Interviewer: The starting design is an antibody Fv against a bacterial AsnC/Lrp ligand binding domain-containing transcription regulator.

Target: MATRAYILIEAAVGKAKPVAEGVANMTFPNARVVSVDAVTGPYDAIALLEGDDLDRVGTAITDGIQQVDGVQRTTTCLVVKLG

Starting design: VH: EVQLVESGGGLVQPGGSLRLSCAASGFTIRFSYMNWVRQAPGKGLEWVGEIKNKEKSYTTHYAESVKGRFTISRDDSKNSLYLQMNSLKTEDTAVYYCARIHSLQIGDYIIKLGLEPWGQGTTVTVSS VL: DIVMTQTPLSLSVTPGQPASISCKSSQSLLGSYGFTNLNWVLQKPGQSPQRLIYEASHRFSGVPDRFSGSGSGTDFTLKISRVEAEDVGVYYCMQNVGLITFGQGTKLEIK

Folding the sequences together gives this model.
């Protein structure tokens, strides 16, 4: 898996648990949810995705995470190699 | 399945008006920037304009050829995109497509991976 | 606006032979985080446009490996190693550094 991203998720009031569960159960060709945790602070859940490329990770976000009921906003943090 | 379906095309006289609709299914448009692209008969693709999402205050941008005459709007609750076309000219005759930017939001920046999906198109004919 | 110039505008190819399409931009397509904002799009006869290549060289899912993209900065190339009948259509390069612009299109036909 060549592309990794952390997805910072804001959920509607009372939706953090069903959002985390919905994200954890998603499946995609050539992309996967490595982990998802409900968190404290300005976000309600954080997911780690891995995929073959940006297209696969992007599709998991746009057609997957963002479609889960209760998801209000997502912010993507791409994992980069620092030189 | 993600899908976009355009409607509202037809025959209209020069100087007339027409409103196109684009209905999305299989995804919510509320996170996406949405675009209109047109293709005159026998010609290439021409970008018409974009409308950004709520986080970017639904800001719009237009090609110079349509600026001041066309208005893009959206209704995220109806999962729909619209194109209001006023003061139509014969050179506006085209098939009109709606399309989503496939993108990743990184803070204030969007990485844009191209247009997907595209609708099937709706035909507008401006003729006397 | 960034002007995208394709050559040739028309191409007639015997099945099984290679094809090559050039796209030049009026300014660099290198964007933030090192991404190159160049896509290739195919429109088959009677169909809506469909995606082929992003970031100059990366195939979208489902695109055959006989399609390859290359180039950087302002000069880009799409190659088809062995043209098949299903490849007939019009190929566009597209930039999205800012507002989207397309090349003029290259019509690929089988002779």
């Amino acid at each position: 898996m060549a592309t990794r991203a952390y997805i910072l998720i804001e959920a509607a009031v009372g939706k953090a648990k069903p959002v985390a569960e919905g994200v954890a159960n998603m499946t995609f060709p050539n992309a996967r949810v490595v982990s998802v945790d409900a968190v404290t602070g300005p976000y309600d859940a954080i997911a780690l995705l891995e995929g073959d490329d940006l297209d696969r990770v992007g599709t998991a976000i746009t057609d997957g995470i963002q479609q889960v009921d209760g998801v209000q906003r997502t912010t993507t943090c791409l994992v980069v190699k620092l030189g | 399945e993600v899908q976009l379906v355009e409607s509202g095309g037809g025959l209209v006289q020069p100087g007339g008006s027409l409103r196109l609709s684009c209905a999305a299914s299989g995804f919510t448009i509320r996170f996406s920037y949405m675009n209109w692209v047109r293709q005159a008969p026998g010609k290439g693709l021409e970008w018409v304009g974009e409308i950004k999402n709520k986080e970017k205050s639904y800001t719009t941008h237009y090609a110079e050829s349509v600026k001041g005459r066309f208005t893009i709007s959206r209704d995220d609750s109806k999962n729909s995109l619209y194109l209001q076309m006023n003061s139509l000219k014969t050179e506006d005759t085209a098939v009109y497509y709606c399309a989503r930017i496939h993108s990743l939001q990184i803070g204030d920046y969007i990485i844009k991976l191209g247009l997907e999906p595209w609708g099937q198109g709706t035909t507008v004919t401006v003729s006397s | 606006d960034i002007v995208m110039t394709q050559t040739p505008l028309s191409l007639s190819v015997t099945p099984g032979q290679p094809a090559s399409i050039s796209c030049k931009s009026s300014q660099s397509l290198l964007g933030s985080y090192g991404f190159t904002n160049l896509n290739w799009v195919l429109q088959k006869p009677g169909q809506s446009p469909q995606r082929l290549i992003y970031e100059a060289s990366h195939r979208f899912s489902g695109v055959p490996d006989r399609f390859s993209g290359s180039g950087s900065g302002t000069d880009f190339t799409l190659k088809i190693s062995r043209v098949e009948a299903e490849d007939v259509g019009v190929y566009y390069c597209m930039q999205n550094v800012g507002l989207i612009t397309f090349g003029q299109g290259t019509k690929l036909e089988i002779k």

How does it sit?

Designer: Numbering each chain sequentially, heavy CDR3 lies along the target helix running from L54 to D63 and pairs with the backbone of target T76. Heavy CDR1 reaches the target around Q66 and V71, while the light chain meets target L54, D55 and R56. All structures and binding effects here are computed, and none has been measured.

Interviewer: With that as our template, what is the expected effect of heavy Q105E?

Designer: Essentially no predicted change, so the template stays. Glutamate keeps the hydrogen bond to target T76, which joins the two backbones and probably depends little on this side chain.

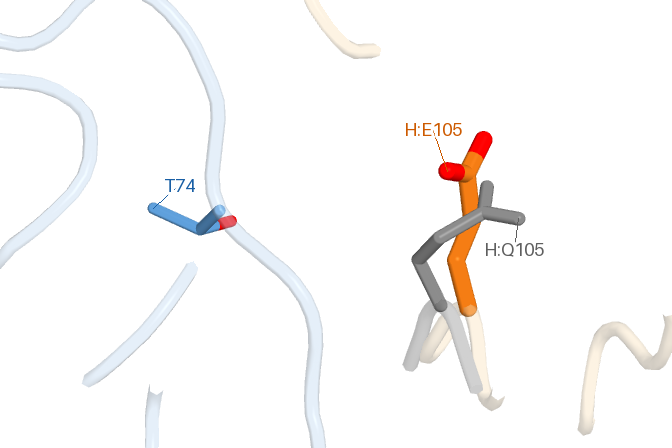
Heavy Q105E beside target T74, with the old side chain gray, the new one orange and the target blue. These views use one predicted model apiece and draw its polar contacts as dashes; the text counts only contacts that most of the models share.

Interviewer: Would light S61D be a step backward?

Designer: No, the prediction is more like standing still. A hydrogen bond to target R56 becomes a salt bridge without evident benefit, and the template keeps serine.

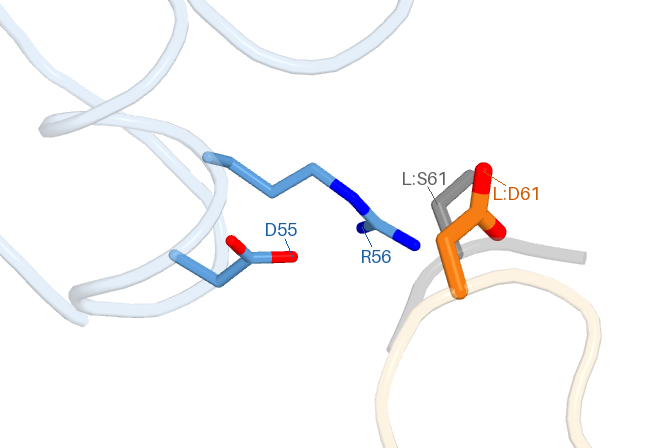
Light S61D beside target D55 and R56.

Interviewer: Do heavy R30S, heavy R100Y and light Y54L together strengthen or weaken the complex?

Designer: They weaken the modeled complex greatly. In the template, heavy R30 bonds to the backbone of target V71, heavy R100 pairs with target D63, and light Y54 rests against target L54 and D55. The mutant has no reliable placement, and no single swap can be blamed.

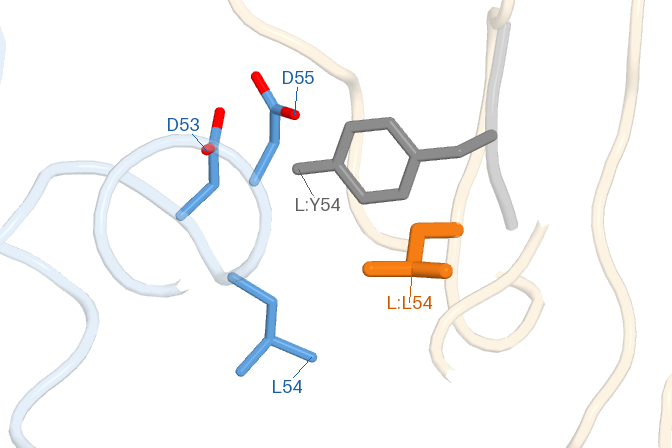
Light Y54L beside target D53, L54 and D55.

Interviewer: What should heavy L113D do to binding?

Designer: It is expected to diminish it. Leucine sits against target L54, and a charge probably suits that greasy neighbor poorly, though the mutant's position is uncertain.

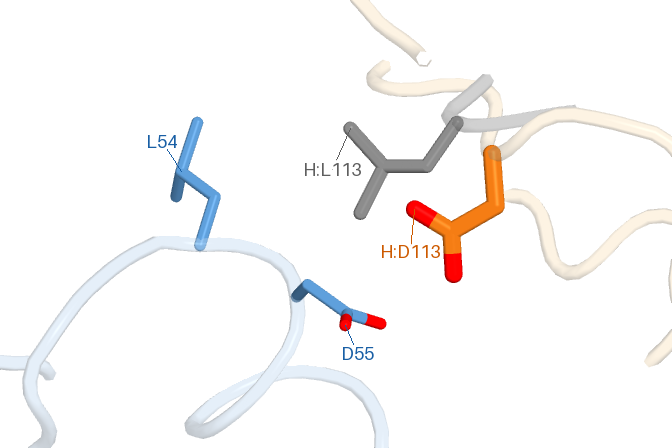
Heavy L113D laid onto the template's pose, with target L54 and D55.

Interviewer: Would combining heavy F31S, heavy H102Q and light F35V be a setback?

Designer: Yes, predicted binding worsens sharply. Three rings go at once: heavy F31 against target Q66 and V71 through R73, heavy H102 against target G58 and T59, and light F35 against target L78. No dependable pose emerges, and their shares cannot be separated.

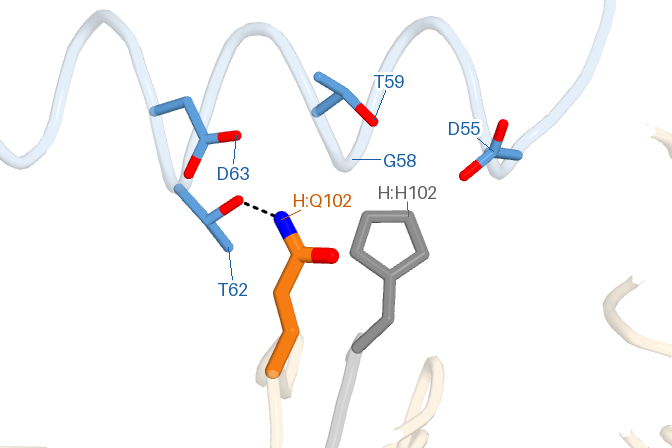
Heavy H102Q with target D55, G58, T59, T62 and D63.

Interviewer: Does heavy F31Q alone strengthen or weaken the complex?

Designer: It is predicted to weaken it. The mutant cannot be placed with confidence, but flexible, polar glutamine plausibly covers the patch around target V71 less well than a phenyl ring.

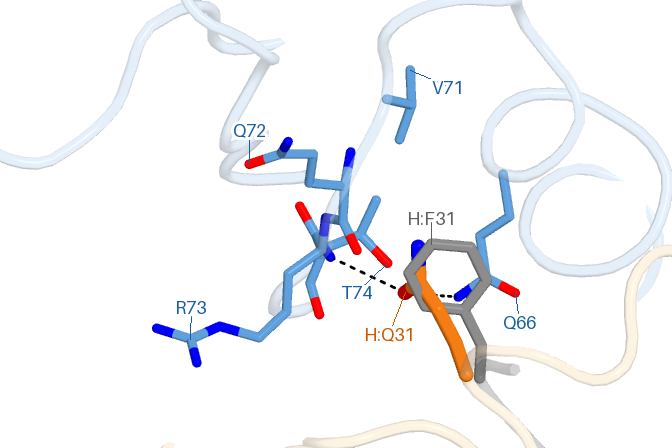
Heavy F31Q with target Q66 and V71 through T74.

Interviewer: What is the expected effect of heavy Y109E?

Designer: It is expected to enhance binding, and this mutant becomes the template. Neither residue keeps in touch with the target, so contacts do not explain the gain.

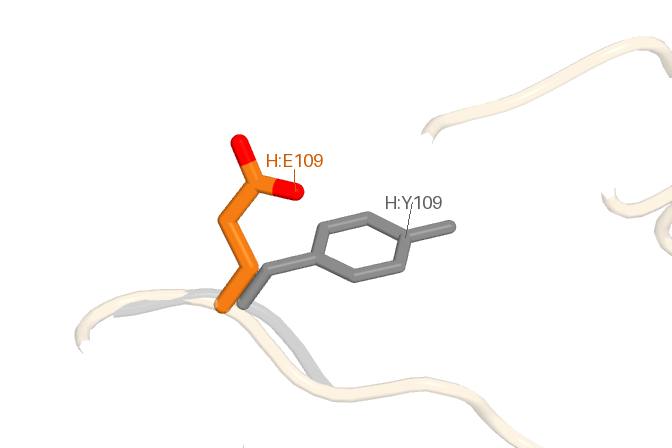
Heavy Y109E, with no target residue close enough to draw.

Interviewer: Would light Y54V be a step backward?

Designer: Yes, modeled binding worsens. Valine still touches target D55 but loses tyrosine's hydrogen bond to its backbone. The salt bridge from light R51 to that aspartate also goes and several heavy CDR3 contacts shift, suggesting that tyrosine helps seat the binder.

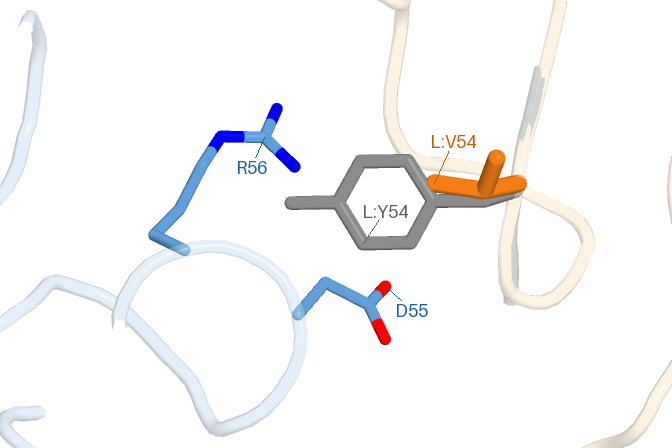
Light Y54V with target D55 and R56, the old binder laid onto the new pose.

Interviewer: Does heavy R100H tighten or loosen the complex?

Designer: It loosens it greatly in the prediction, leaving no trustworthy pose. Histidine is shorter than arginine and mostly neutral, so it probably cannot replace the salt bridge to target D63.

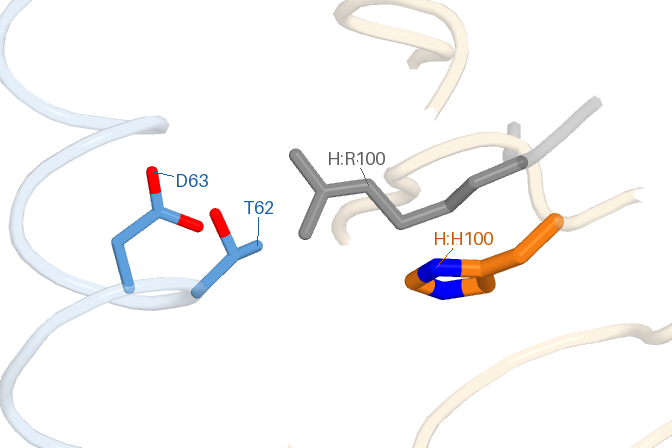
Heavy R100H beside target T62 and D63.

Interviewer: How should heavy H102L affect binding?

Designer: A large enhancement is expected, making this the template. Histidine hydrogen-bonds to target D55 and touches target G58 and T59; leucine nestles against all three. Glycine leaves room on the helix surface, which a branched nonpolar side chain may fill better. Light Y54 also gains a hydrogen bond to target D55, while light R51 loses its salt bridge there.

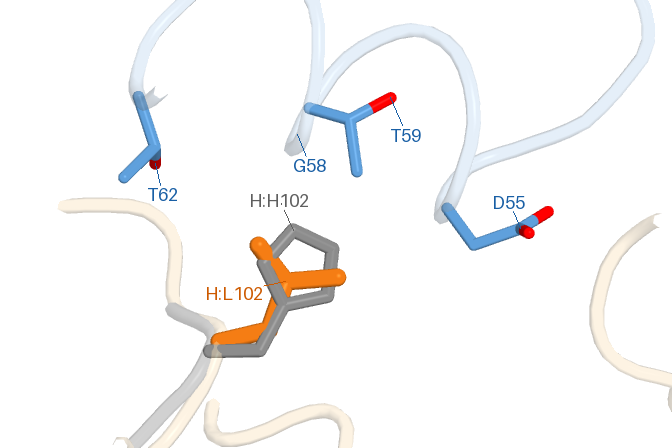
Heavy H102L with target D55, G58, T59 and T62.

Interviewer: Would heavy F31W, heavy I106L and light S61D together set the binder back?

Designer: Yes, computed binding worsens greatly. The original residues meet the target around V71, at T76 and L78, and at D55 and R56, respectively; the mutant's placement is unresolved. Light S61D is neutral on the starting design, which casts suspicion on the heavy swaps without isolating either.

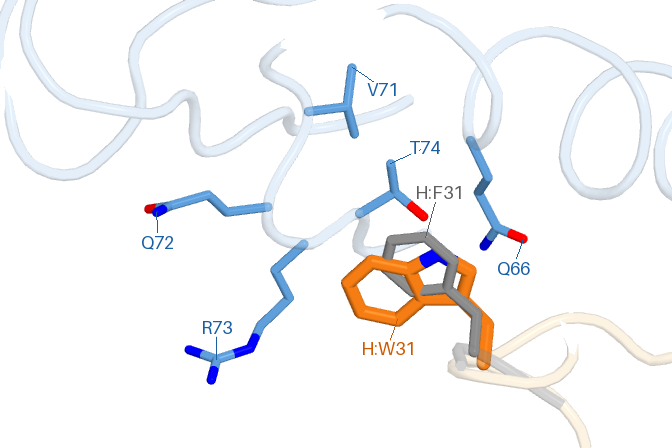
Heavy F31W with target Q66 and V71 through T74.

Interviewer: Does heavy F31Y strengthen or weaken the complex?

Designer: It weakens the modeled complex severely. Tyrosine hydrogen-bonds to the backbones of target V71 and Q72, but packing against V71 disappears, as does heavy R30's bond to it. The hydroxyl may disturb a site that fits a plain ring.

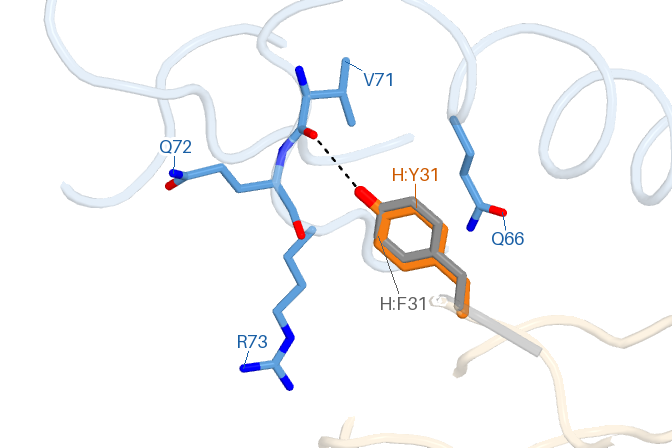
Heavy F31Y with target Q66, V71, Q72 and R73.

Interviewer: What is expected from heavy F27Y, T28N and I106V together?

Designer: They are expected to enhance binding, and all three enter the template. Heavy 27 and 28 previously only graze the target. Now the tyrosine lies against target T62 and Q67, and the asparagine's backbone bonds to Q67. Heavy V106, meanwhile, loses target L78 and just brushes T76. The gain may come from CDR1, but no swap earns individual credit.

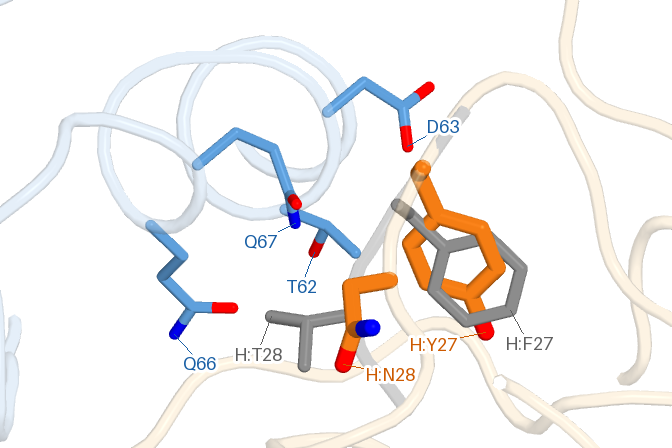
Heavy F27Y and T28N with target T62, D63, Q66 and Q67.

Interviewer: Would light N37Y be a step backward?

Designer: No, predicted binding stands about still, and the template is unchanged. Neither side chain makes lasting contact with the target.

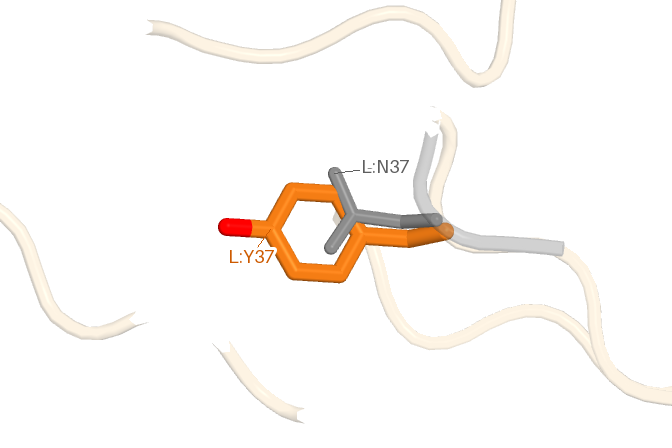
Light N37Y, with no target residue near enough to show.

Interviewer: Is the complex stronger or weaker with heavy R100G?

Designer: It is predicted to be far weaker. Glycine removes the salt bridge to target D63, and the one between heavy E55 and target R73 also vanishes. New light chain bonds to target D55 apparently cannot compensate.

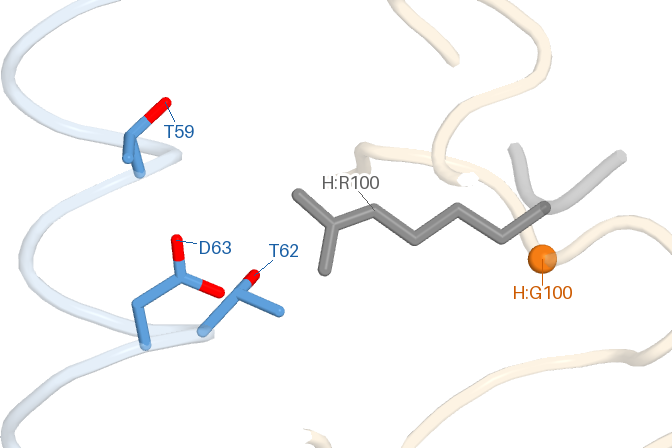
Heavy R100G with target T59, T62 and D63.

Interviewer: What effect should heavy L102F have?

Designer: It is expected to diminish binding greatly. In this template leucine holds steadily to target D55 alone, whereas phenylalanine also reaches target G58, T59 and T62. However, heavy Y27 leaves target T62, light Y54 loses its bond to target L54's backbone, and light S61 stops leaning on target R56. The larger ring may push other contacts out of place.

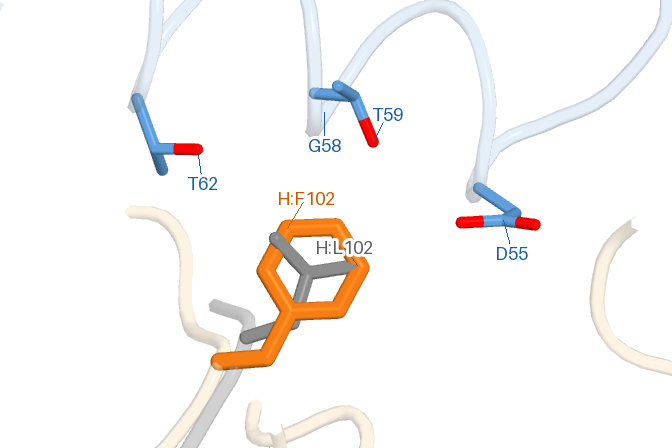
Heavy L102F with target D55, G58, T59 and T62.

Interviewer: Which design is best overall?

Designer: The one carrying heavy F27Y, T28N, H102L, I106V and Y109E. It is predicted to bind far better than the start, with a confidently modeled interface.

Final design: VH: EVQLVESGGGLVQPGGSLRLSCAASGYNIRFSYMNWVRQAPGKGLEWVGEIKNKEKSYTTHYAESVKGRFTISRDDSKNSLYLQMNSLKTEDTAVYYCARILSLQVGDEIIKLGLEPWGQGTTVTVSS VL: DIVMTQTPLSLSVTPGQPASISCKSSQSLLGSYGFTNLNWVLQKPGQSPQRLIYEASHRFSGVPDRFSGSGSGTDFTLKISRVEAEDVGVYYCMQNVGLITFGQGTKLEIK

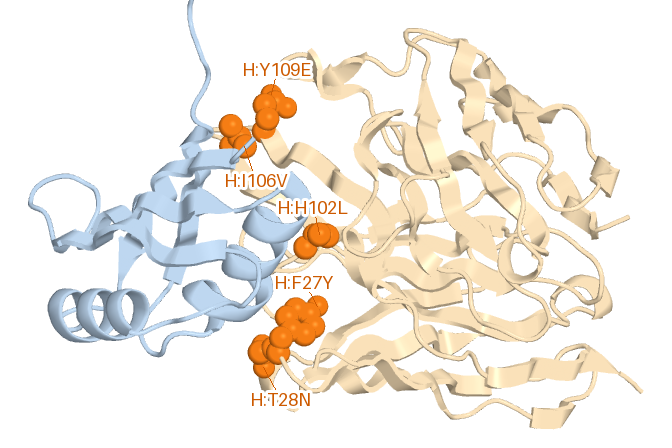
The final complex, with the target pale blue, the binder pale orange and side chains that differ from the start as orange spheres.

Interviewer: What does this target want from a binder?

Designer: The predictions favor arginine at heavy 100 for target D63, a plain phenyl ring at heavy 31 for the patch around target V71, and medium-sized, nonpolar leucine at heavy 102 against the helix. Target L54 and D55 suit leucine at heavy 113 and tyrosine at light 54, which both packs and hydrogen-bonds. Heavy 105 pairs through its backbone and accepts glutamine or glutamate, while glutamate is favored at heavy 109 for unclear reasons.

They disfavor losing the long, positive side chain at heavy 100, adding polarity at heavy 31, placing aspartate at heavy 113, shrinking light 54, or putting a bulky ring at heavy 102, even though it touches more of the target.